# Tuning an antibody against a Planctomycetaceae thioesterase

The target was a thioesterase from a Planctomycetaceae bacterium, possibly a single domain of the full protein. The binder was an antibody Fv, made of heavy and light variable domains.

Target sequence: MQSPPRVTTSHQRQFTVAAEDLVSLSPGQLDPVFSTPRLIWHVEETALELLGRYVDDDEVSVGVTVDVAHVAAALQGQEVVCEAQVVHVDGPTVVFHVEARENDRLLLSGVHRRRVVRTARLQNQLERLKNR

Starting antibody: VH: EVQLQQSGVELVRAGSSVKMSCKASGYDFTLFYINWVKQRPGQGLEWIGYNNAYTGETTYNEKFKGKTTLTVDKSSNTAYMQLRSLTSEDSAVYFCARASYRARWLVINYWGQGTTLTVSS VL: DIQMTQIPSSLSASLGDRVSISCRASQDISFAVNWYQQKPDGTIKLLIYFADMLRSGVPSRFSGSGSGTDYSLTISNLEQEDIATYFCQQGFISPLTFGGGTKLEIK

Co-folded model of the target and the binder:
Amino acid sequence: MQSPPRVTTSHQRQFTVAAEDLVSLSPGQLDPVFSTPRLIWHVEETALELLGRYVDDDEVSVGVTVDVAHVAAALQGQEVVCEAQVVHVDGPTVVFHVEARENDRLLLSGVHRRRVVRTARLQNQLERLKNR
Amino acid sequence: EVQLQQSGVELVRAGSSVKMSCKASGYDFTLFYINWVKQRPGQGLEWIGYNNAYTGETTYNEKFKGKTTLTVDKSSNTAYMQLRSLTSEDSAVYFCARASYRARWLVINYWGQGTTLTVSS
Amino acid sequence: DIQMTQIPSSLSASLGDRVSISCRASQDISFAVNWYQQKPDGTIKLLIYFADMLRSGVPSRFSGSGSGTDYSLTISNLEQEDIATYFCQQGFISPLTFGGGTKLEIK
């Protein structure tokens, strides 16, 4: 990254909970609810979009850690806003505070770490995996 | 330095086909997408489609399906566009352009110099 | 397809002026707007990506802004070399689409 994001740089991503976001915990007895893995997916996408502004043409960011608490349920059709805010930058590593909310109701919060890598270097590693 | 060197001016008859080239240098060809864009005077820019230079897979603008064939040759770092059944509507400047993903979206970050095509009756 | 409505289609200004070019998308495109400069010789280069990110090597007198459906390119302190046609482009959904262009002239 030629110009890494500053601490406090933030990005938001808004979406409507879709059918593919749901889990059926008790079919016939409970409505499907927004699954934890899909909410984490949306949170990661928010941080990925933020870093997309700052990576070079030949760089990508990869997820390293996700340490979050999913504290409330949501239903299909509800609007959710994910926010990622940079709290630390150390060379190629960027750490985010992340949140997801439906209106005033907190659904998820925590910390997410990403690392910026050269696309060519990562692709070389992937090619070696194919040839194991 | 990233460069996209396009083939020279084409003057062709209506009803024929033409194939133009775009030779890439200064970067790893297989890690980027090659887009093609048409420019007619007074109509601005139209996106034709792209190749994934790693897989060779192509995505076309529906408007240009059947008219164009986009290919890549990884061994020569060259992309090609073939236009068939040429008419005067195909007279334009055609650009190749390199793109990469930034997060989820493609960003065109380098352009070739363009190839002028003139279709005569 | 997403329509990109770009205004004005042409613009005449003096050296040192500040000008703005508007681009409106037919739907929310979530900052996926790029701006290109086409010089009179036909060459095209990327100026700004993701609505407001300045491409490396582009003069800081170029800036972008906007959100949702409405975006703009601003050129401050116009120089002779800024004579060009400027295009916005959405990268949100295939097919990629461009604005109609703005031809900038110095009077």
């Amino acid at each position: 990254m030629q110009s890494p994001p500053r601490v406090t740089t933030s990005h938001q991503r808004q979406f409507t909970v879709a059918a593919e976001d749901l889990v059926s915990l008790s079919p016939g007895q409970l409505d499907p609810v927004f699954s934890t893995p899909r909410l984490i997916w949306h949170v990661e996408e928010t941080a990925l979009e933020l870093l997309g502004r700052y990576v070079d043409d030949d760089e990508v960011s990869v997820g390293v850690t996700v340490d979050v608490a999913h504290v409330a349920a949501a239903l299909q059709g509800q609007e959710v806003v994910c926010e990622a805010q940079v709290v630390h930058v150390d060379g190629p590593t960027v750490v985010f505070h992340v949140e997801a909310r439906e209106n005033d109701r907190l659904l998820l919060s925590g910390v997410h770490r990403r690392r910026v890598v050269r696309t060519a270097r990562l692709q070389n590693q992937l090619e070696r995996l194919k040839n194991r | 330095e990233v460069q996209l060197q396009q083939s020279g001016v084409e003057l062709v008859r209506a009803g024929s086909s033409v194939k133009m080239s775009c030779k890439a240098s200064g970067y790893d060809f297989t890690l980027f997408y090659i887009n093609w864009v048409k420019q007619r005077p007074g109509q601005g820019l139209e996106w034709i489609g792209y190749n994934n230079a790693y897989t060779g897979e192509t995505t076309y603008n529906e408007k240009f399906k059947g008219k164009t064939t986009l290919t890549v040759d990884k061994s020569s770092n060259t992309a090609y566009m073939q236009l068939r059944s040429l008419t005067s509507e195909d007279s334009a400047v055609y650009f190749c352009a390199r793109a990469s993903y930034r997060a989820r979206w493609l960003v065109i970050n380098y352009w070739g110099q363009g190839t002028t095509l003139t279709v005569s009756s | 397809d997403i329509q990109m409505t770009q205004i004005p289609s042409s613009l005449s200004a003096s050296l040192g002026d500040r000008v703005s070019i508007s681009c409106r998308a037919s739907q929310d495109i979530s900052f996926a707007v790029n701006w290109y400069q086409q010089k009179p010789d036909g060459t095209i280069k990327l100026l700004i990506y993701f609505a407001d990110m300045l491409r490396s090597g582009v003069p800081s007198r170029f800036s972008g802004s906007g959100s949702g459906t409405d975006y703009s390119l601003t050129i401050s302190n116009l120089e002779q070399e800024d004579i060009a046609t400027y295009f916005c482009q959405q990268g949100f959904i295939s097919p990629l689409t461009f604005g109609g262009g703005t031809k900038l002239e110095i009077k």

The site ran along a target helix from Glu45 to Tyr54, through a loop from Val55 to Asp58, and on to Glu59. A second helix contributed Thr119, Ala120, Gln123 and Glu127.

All structures and binding outcomes here were computed rather than measured. Numbering is sequential along each chain, and antibody residues are labelled heavy or light. Each step tested a substitution against the reference, the best design up to that point.

## 1. Light F31W

Light Phe31, in CDR-L1, only grazed target Arg53. Replacing it with tryptophan was expected to leave binding about as it was. The larger ring packed against target His11 and Glu49, but these peripheral contacts apparently added little. The starting design remained the reference.

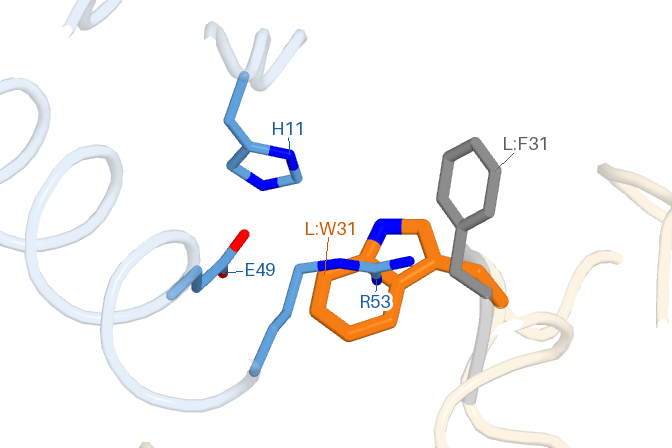
Light F31W with target His11, Glu49 and Arg53, showing the old side chain in gray, the new one in orange and the target in blue. Dashes in these pictures mark polar contacts in a single prediction; the description keeps to bonds found in a majority of the models.

## 2. Heavy S100A

Heavy Ser100, in CDR-H3, lightly touched target Asp57. Were the binder to take on S100A, the predicted result would be weaker binding. Alanine still brushed Asp57, while heavy Asn109 traded its packing on that residue for a hydrogen bond, and light Tyr49 lost its hydrogen bond to the target Arg53 backbone. The serine hydroxyl may have helped position the loop, and it was retained.

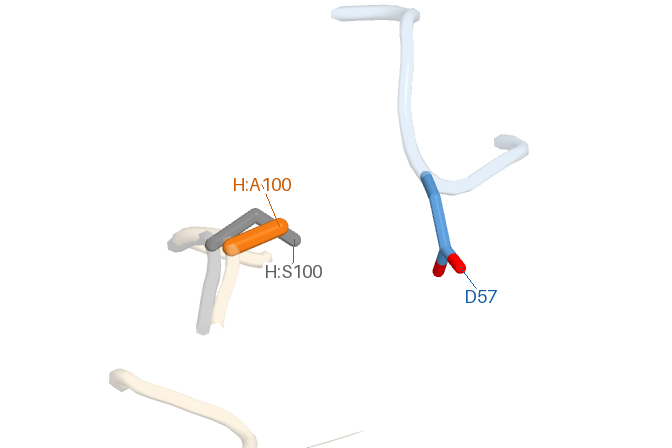
Heavy S100A beside target Asp57.

## 3. Heavy F32R

Heavy Phe32, in CDR-H1, packed against target Asp57 and Asp58. The F32R variant showed greatly reduced predicted binding and could not be placed confidently on the target. Arginine might seem a natural partner for aspartates, but the flat ring probably provided a fit that a flexible, charged chain could not. Phenylalanine stayed.

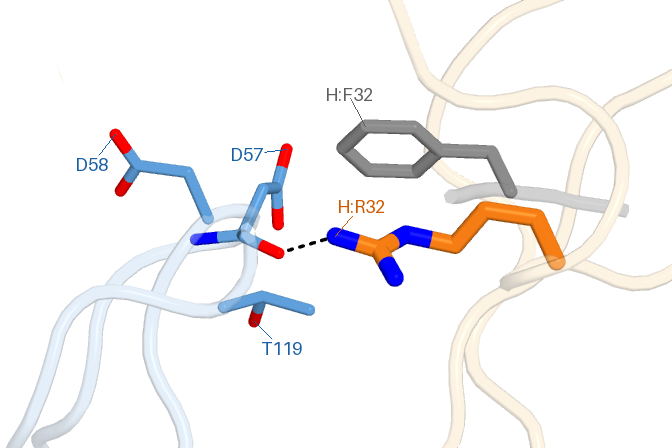
Heavy F32R near target Asp57, Asp58 and Thr119.

## 4. Heavy A103M

Heavy Ala103, in CDR-H3, rested against Leu48 and Glu49 on the target helix. A103M was expected to weaken binding severely, and no reliable binding pose emerged. With the loop lying so near the helix, there was probably no room for methionine. The reference did not change.

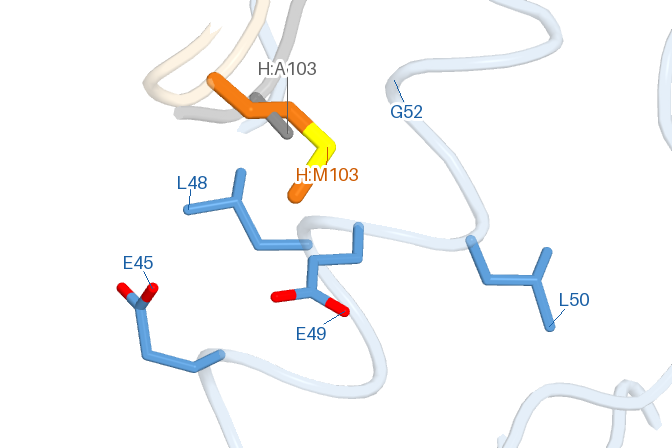
Heavy A103M with target Glu45, Leu48, Glu49 and Gly52.

## 5. Heavy R104S

Heavy Arg104, also in CDR-H3, formed a salt bridge with target Glu45 while sitting near the like-charged target Arg13. With R104S, the predicted result was a large loss of binding, and the complex became uncertain. Serine has neither the reach nor the charge to replace that bridge, which seemingly outweighed any repulsion from Arg13. Arginine was kept.

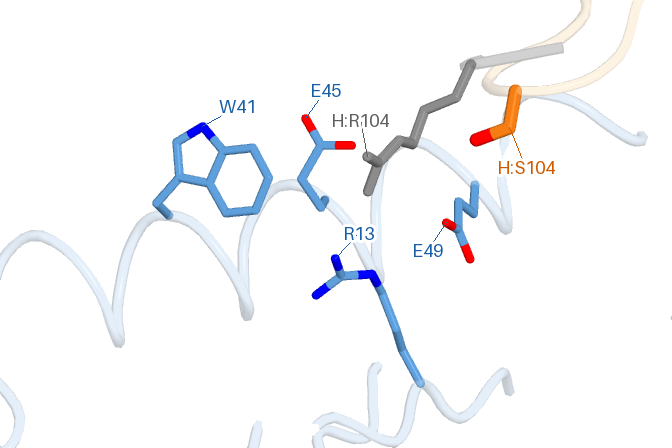
Heavy R104S with target Arg13, Trp41, Glu45 and Glu49.

## 6. Light F31V

This step put a small, branched valine in place of light Phe31, which made only glancing contact with target Arg53. The variant showed essentially unchanged predicted binding. Valine brushed Arg53 too, suggesting that the aromatic ring had been doing little for the interface. The reference kept phenylalanine.

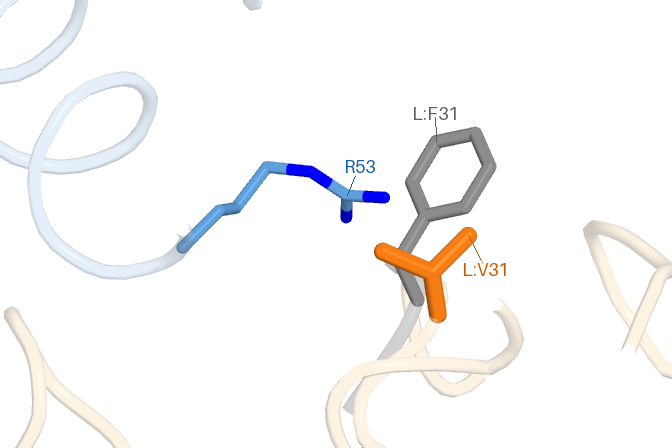
Light F31V beside target Arg53.

## 7. Heavy R98Y

Heavy Arg98, at the base of CDR-H3, made a salt bridge with target Asp57. R98Y was expected to weaken binding sharply, leaving no trustworthy pose. Tyrosine can donate a hydrogen bond but carries no positive charge, so losing the ion pair was the likely cause. The substitution was set aside.

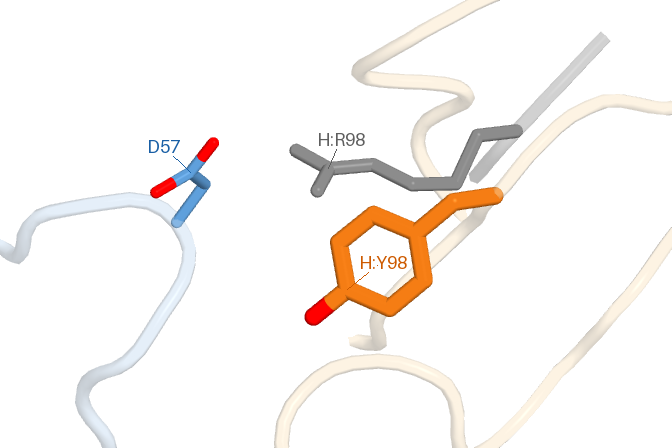
Heavy R98Y beside target Asp57.

## 8. Light F31M

Here a flexible methionine replaced light Phe31, at the fringe of target Arg53. The modelled result was no real change in binding, and the reference stood. Methionine likewise only skimmed Arg53. With tryptophan, valine and methionine all behaving alike, this position appeared indifferent to the shape of its hydrophobic side chain.

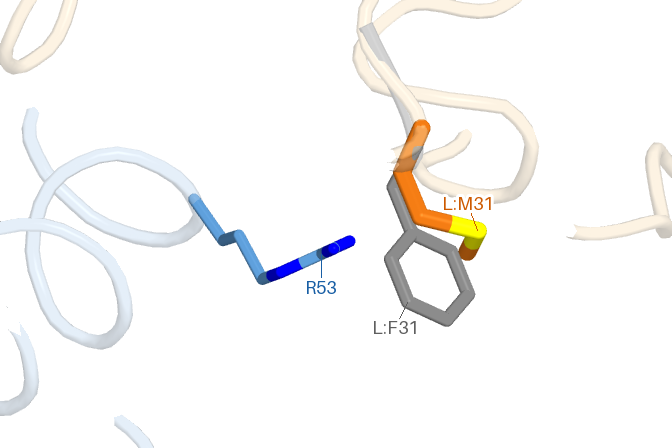
Light F31M beside target Arg53.

## 9. Heavy R102K

Heavy Arg102, in CDR-H3, packed on target Gly52 and Asp56, hydrogen-bonded to the Val55 backbone and formed a salt bridge with Asp57. The R102K variant showed improved predicted binding and became the reference. Lysine preserved the hydrogen bond and the salt bridge, though not the same packing. Its compact charged tip may have fitted the end of the helix better than arginine's broad guanidinium group.

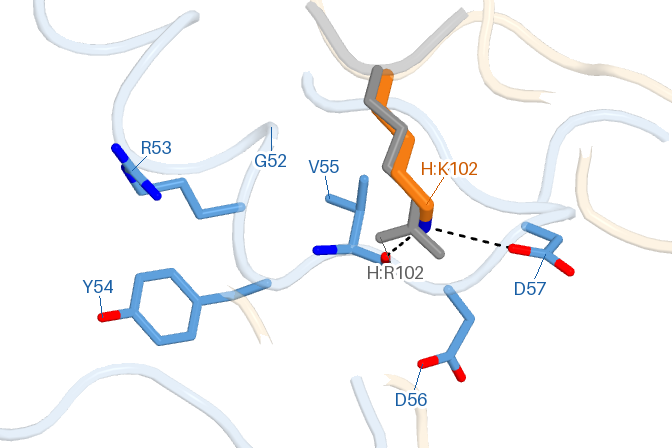
Heavy R102K along target Gly52 to Asp57.

## 10. Heavy A103G

In the new reference, heavy Ala103 packed against target Leu48. Trimming it to glycine was expected to improve binding, and A103G was carried forward. Glycine only brushed target Leu48 and Gly52, but neighbouring heavy Arg104 gained packing on target Glu49. Read alongside A103M, this suggested a tight spot where less bulk, or a more flexible backbone, let the loop settle against the helix.

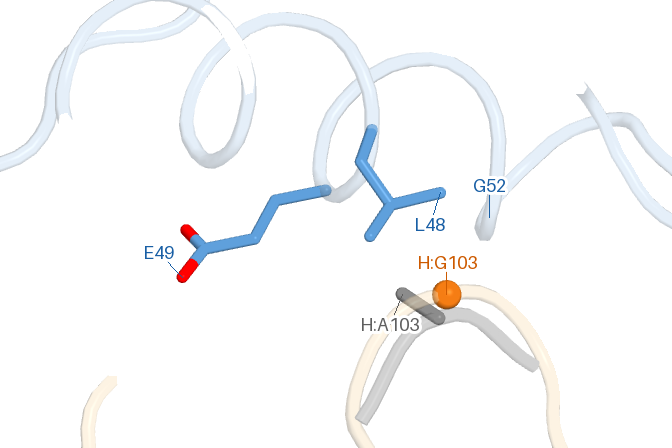
Heavy A103G with target Leu48, Glu49 and Gly52.

## 11. Light M53S

Light Met53, in CDR-L2, lay against target Arg53 and Tyr54. Were the binder to adopt M53S, a large loss of binding would be expected. Serine hydrogen-bonded to target Arg53, and heavy Tyr54 gained a hydrogen bond to target Lys130, but the methionine's packing disappeared. That nonpolar contact was probably worth more than the new polar ones, and methionine stayed.

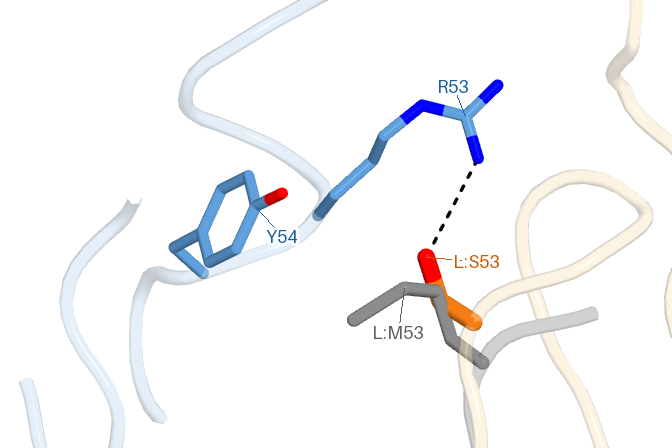
Light M53S with target Arg53 and Tyr54.

## 12. Heavy K102Q

By now heavy Lys102 packed on target Gly52, Val55 and Asp57, with its hydrogen bond to the Val55 backbone and its salt bridge to Asp57 intact. The K102Q variant showed far weaker predicted binding, with no dependable pose, and was dropped. Glutamine can form hydrogen bonds but is neutral. Since both arginine and lysine supported the modelled complex, positive charge looked like the key requirement.

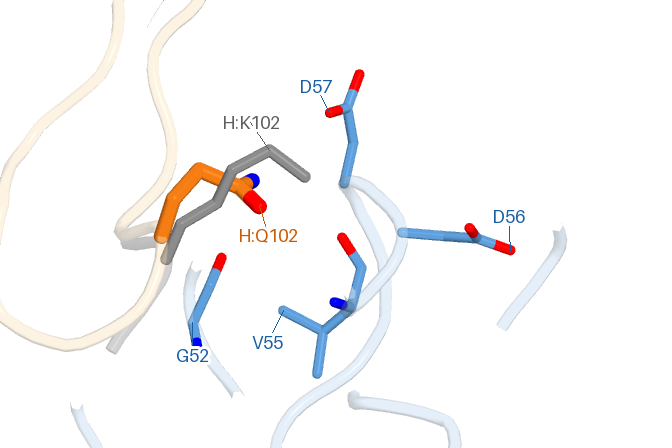
Heavy K102Q laid onto the earlier design's pose, with target Gly52, Val55, Asp56 and Asp57.

## 13. Light R55I

Light Arg55, in CDR-L2, also formed a salt bridge with target Asp57. R55I was expected to weaken binding. Isoleucine made no lasting contact with the target, and a hydrogen bond gained between heavy Tyr54 and target Gln123 apparently did not make up for the missing ion pair. Arginine remained in the reference.

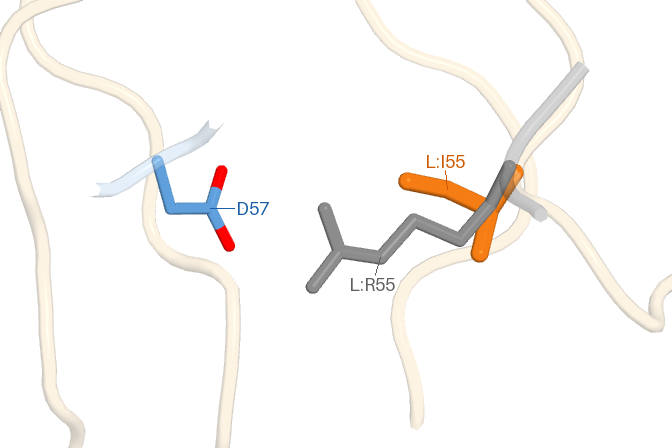
Light R55I near target Asp57.

## 14. Heavy Y101R

Heavy Tyr101, in CDR-H3, made only faint contact with target Glu59. With Y101R, the computed result was a large loss of binding, so tyrosine stayed. The arginine found no steady partner. Heavy Tyr54 gained hydrogen bonds to target Gln123 and Lys130, but heavy Arg104 lost its salt bridge to target Glu45, and light Phe50 lost its backbone hydrogen bond to target Arg53. These scattered effects suggested that the tyrosine had helped hold the loop in shape.

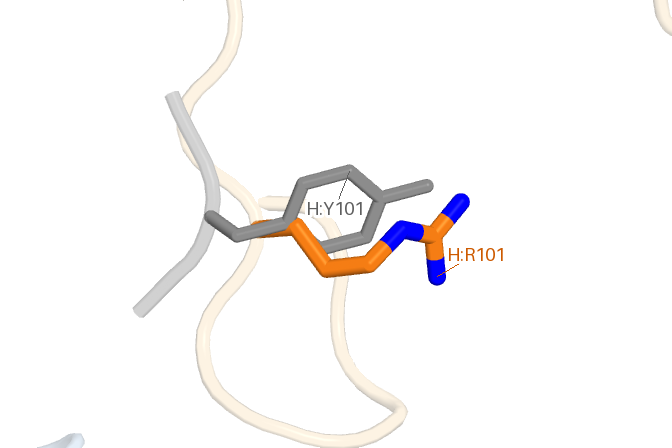
Heavy Y101R, with no target residue close enough to be drawn.

## 15. Heavy N109Q

Heavy Asn109, near the end of CDR-H3, packed against target Asp57 and hydrogen-bonded to it. The N109Q variant showed improved predicted binding and became the reference. Glutamine kept the packing without the hydrogen bond, and heavy Leu31 lost its packing on target Gln123. The contacts did not explain the gain.

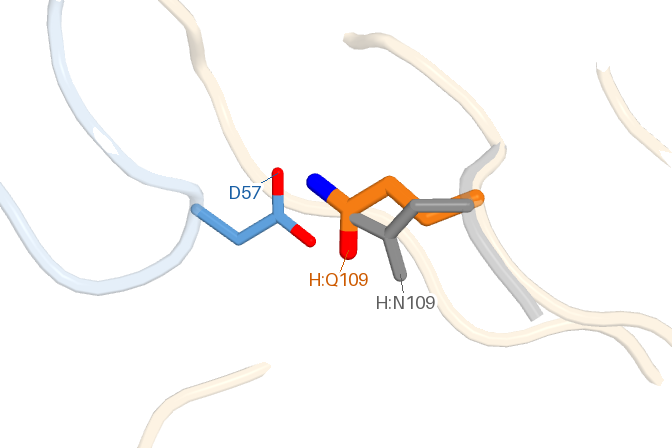
Heavy N109Q beside target Asp57.

## 16. Heavy Q109K

Heavy Gln109 rested against target Asp57. Changing it to lysine was expected to weaken binding greatly. Lysine kept the packing and made a salt bridge to Asp57, but light Arg55 lost its own. Heavy Ser100 also lost a hydrogen bond to the Asp57 backbone, and heavy Trp105 stopped packing on target Glu49. Another positive charge probably competed with those already surrounding the aspartate. Glutamine was retained.

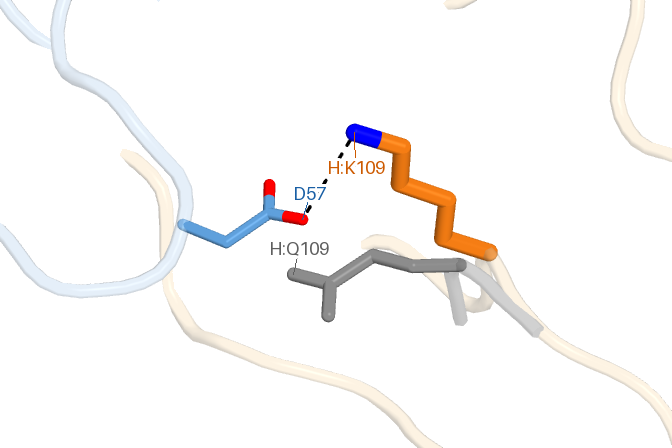
Heavy Q109K beside target Asp57.

## 17. Light M53K

Light Met53 packed across target Arg53 and Tyr54. Were the binder to take on M53K, the predicted result would be far weaker binding. Lysine still touched target Arg53 but no longer packed on target Tyr54, and light Tyr49 lost both its packing and its hydrogen bond with Arg53. Charge repulsion may have contributed, although the result with neutral serine pointed to a shared need for nonpolar packing. The reference was unchanged.

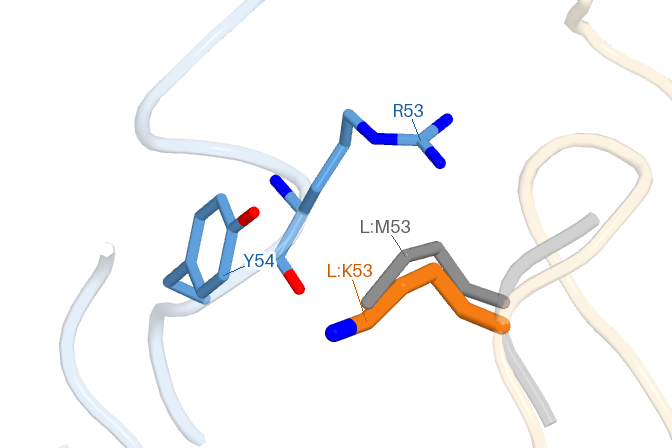
Light M53K with target Arg53 and Tyr54.

## The resulting design

The best design carried heavy R102K, A103G and N109Q, all in CDR-H3. It was predicted to bind far better than the starting antibody, with a confidently modelled interface.

Final sequence: VH: EVQLQQSGVELVRAGSSVKMSCKASGYDFTLFYINWVKQRPGQGLEWIGYNNAYTGETTYNEKFKGKTTLTVDKSSNTAYMQLRSLTSEDSAVYFCARASYKGRWLVIQYWGQGTTLTVSS VL: DIQMTQIPSSLSASLGDRVSISCRASQDISFAVNWYQQKPDGTIKLLIYFADMLRSGVPSRFSGSGSGTDYSLTISNLEQEDIATYFCQQGFISPLTFGGGTKLEIK

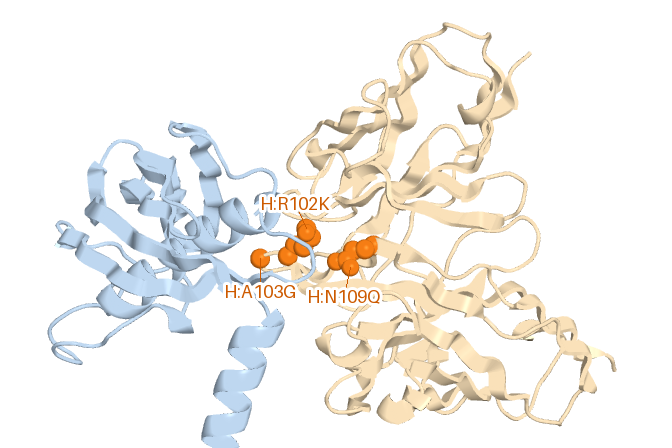
The final complex, with the target in pale blue, the binder in pale orange and side chains that differ from the start as orange spheres.

## What this target wants from a binder

The predictions favored a specific arrangement around target Asp57: salt bridges from heavy Arg98, heavy Lys102 and light Arg55, packing from aromatic heavy Phe32 and neutral heavy Gln109, and a hydrogen bond from heavy Ser100 to the target backbone. Removing any of those charges weakened predicted binding, but so did adding a positive charge at heavy 32 or 109.

Along the helix, they favored heavy Arg104 reaching target Glu45, minimal bulk at heavy 103, and nonpolar light Met53 across target Arg53 and Tyr54. Light Tyr49, Phe50 and Asp52 also engaged target Arg53, heavy Trp105 covered target Glu49, and heavy Leu31 and Tyr54 met the second helix, though none of these was tested by substitution.

Light 31 tolerated every hydrophobic residue tried, whereas heavy Tyr101 was best left alone despite its faint contact. Overall, the predictions favored keeping the existing salt bridges and refining the fit of CDR-H3, while avoiding bulk at heavy 103, serine or lysine at light 53, and extra positive charge added simply because an acidic residue lay nearby.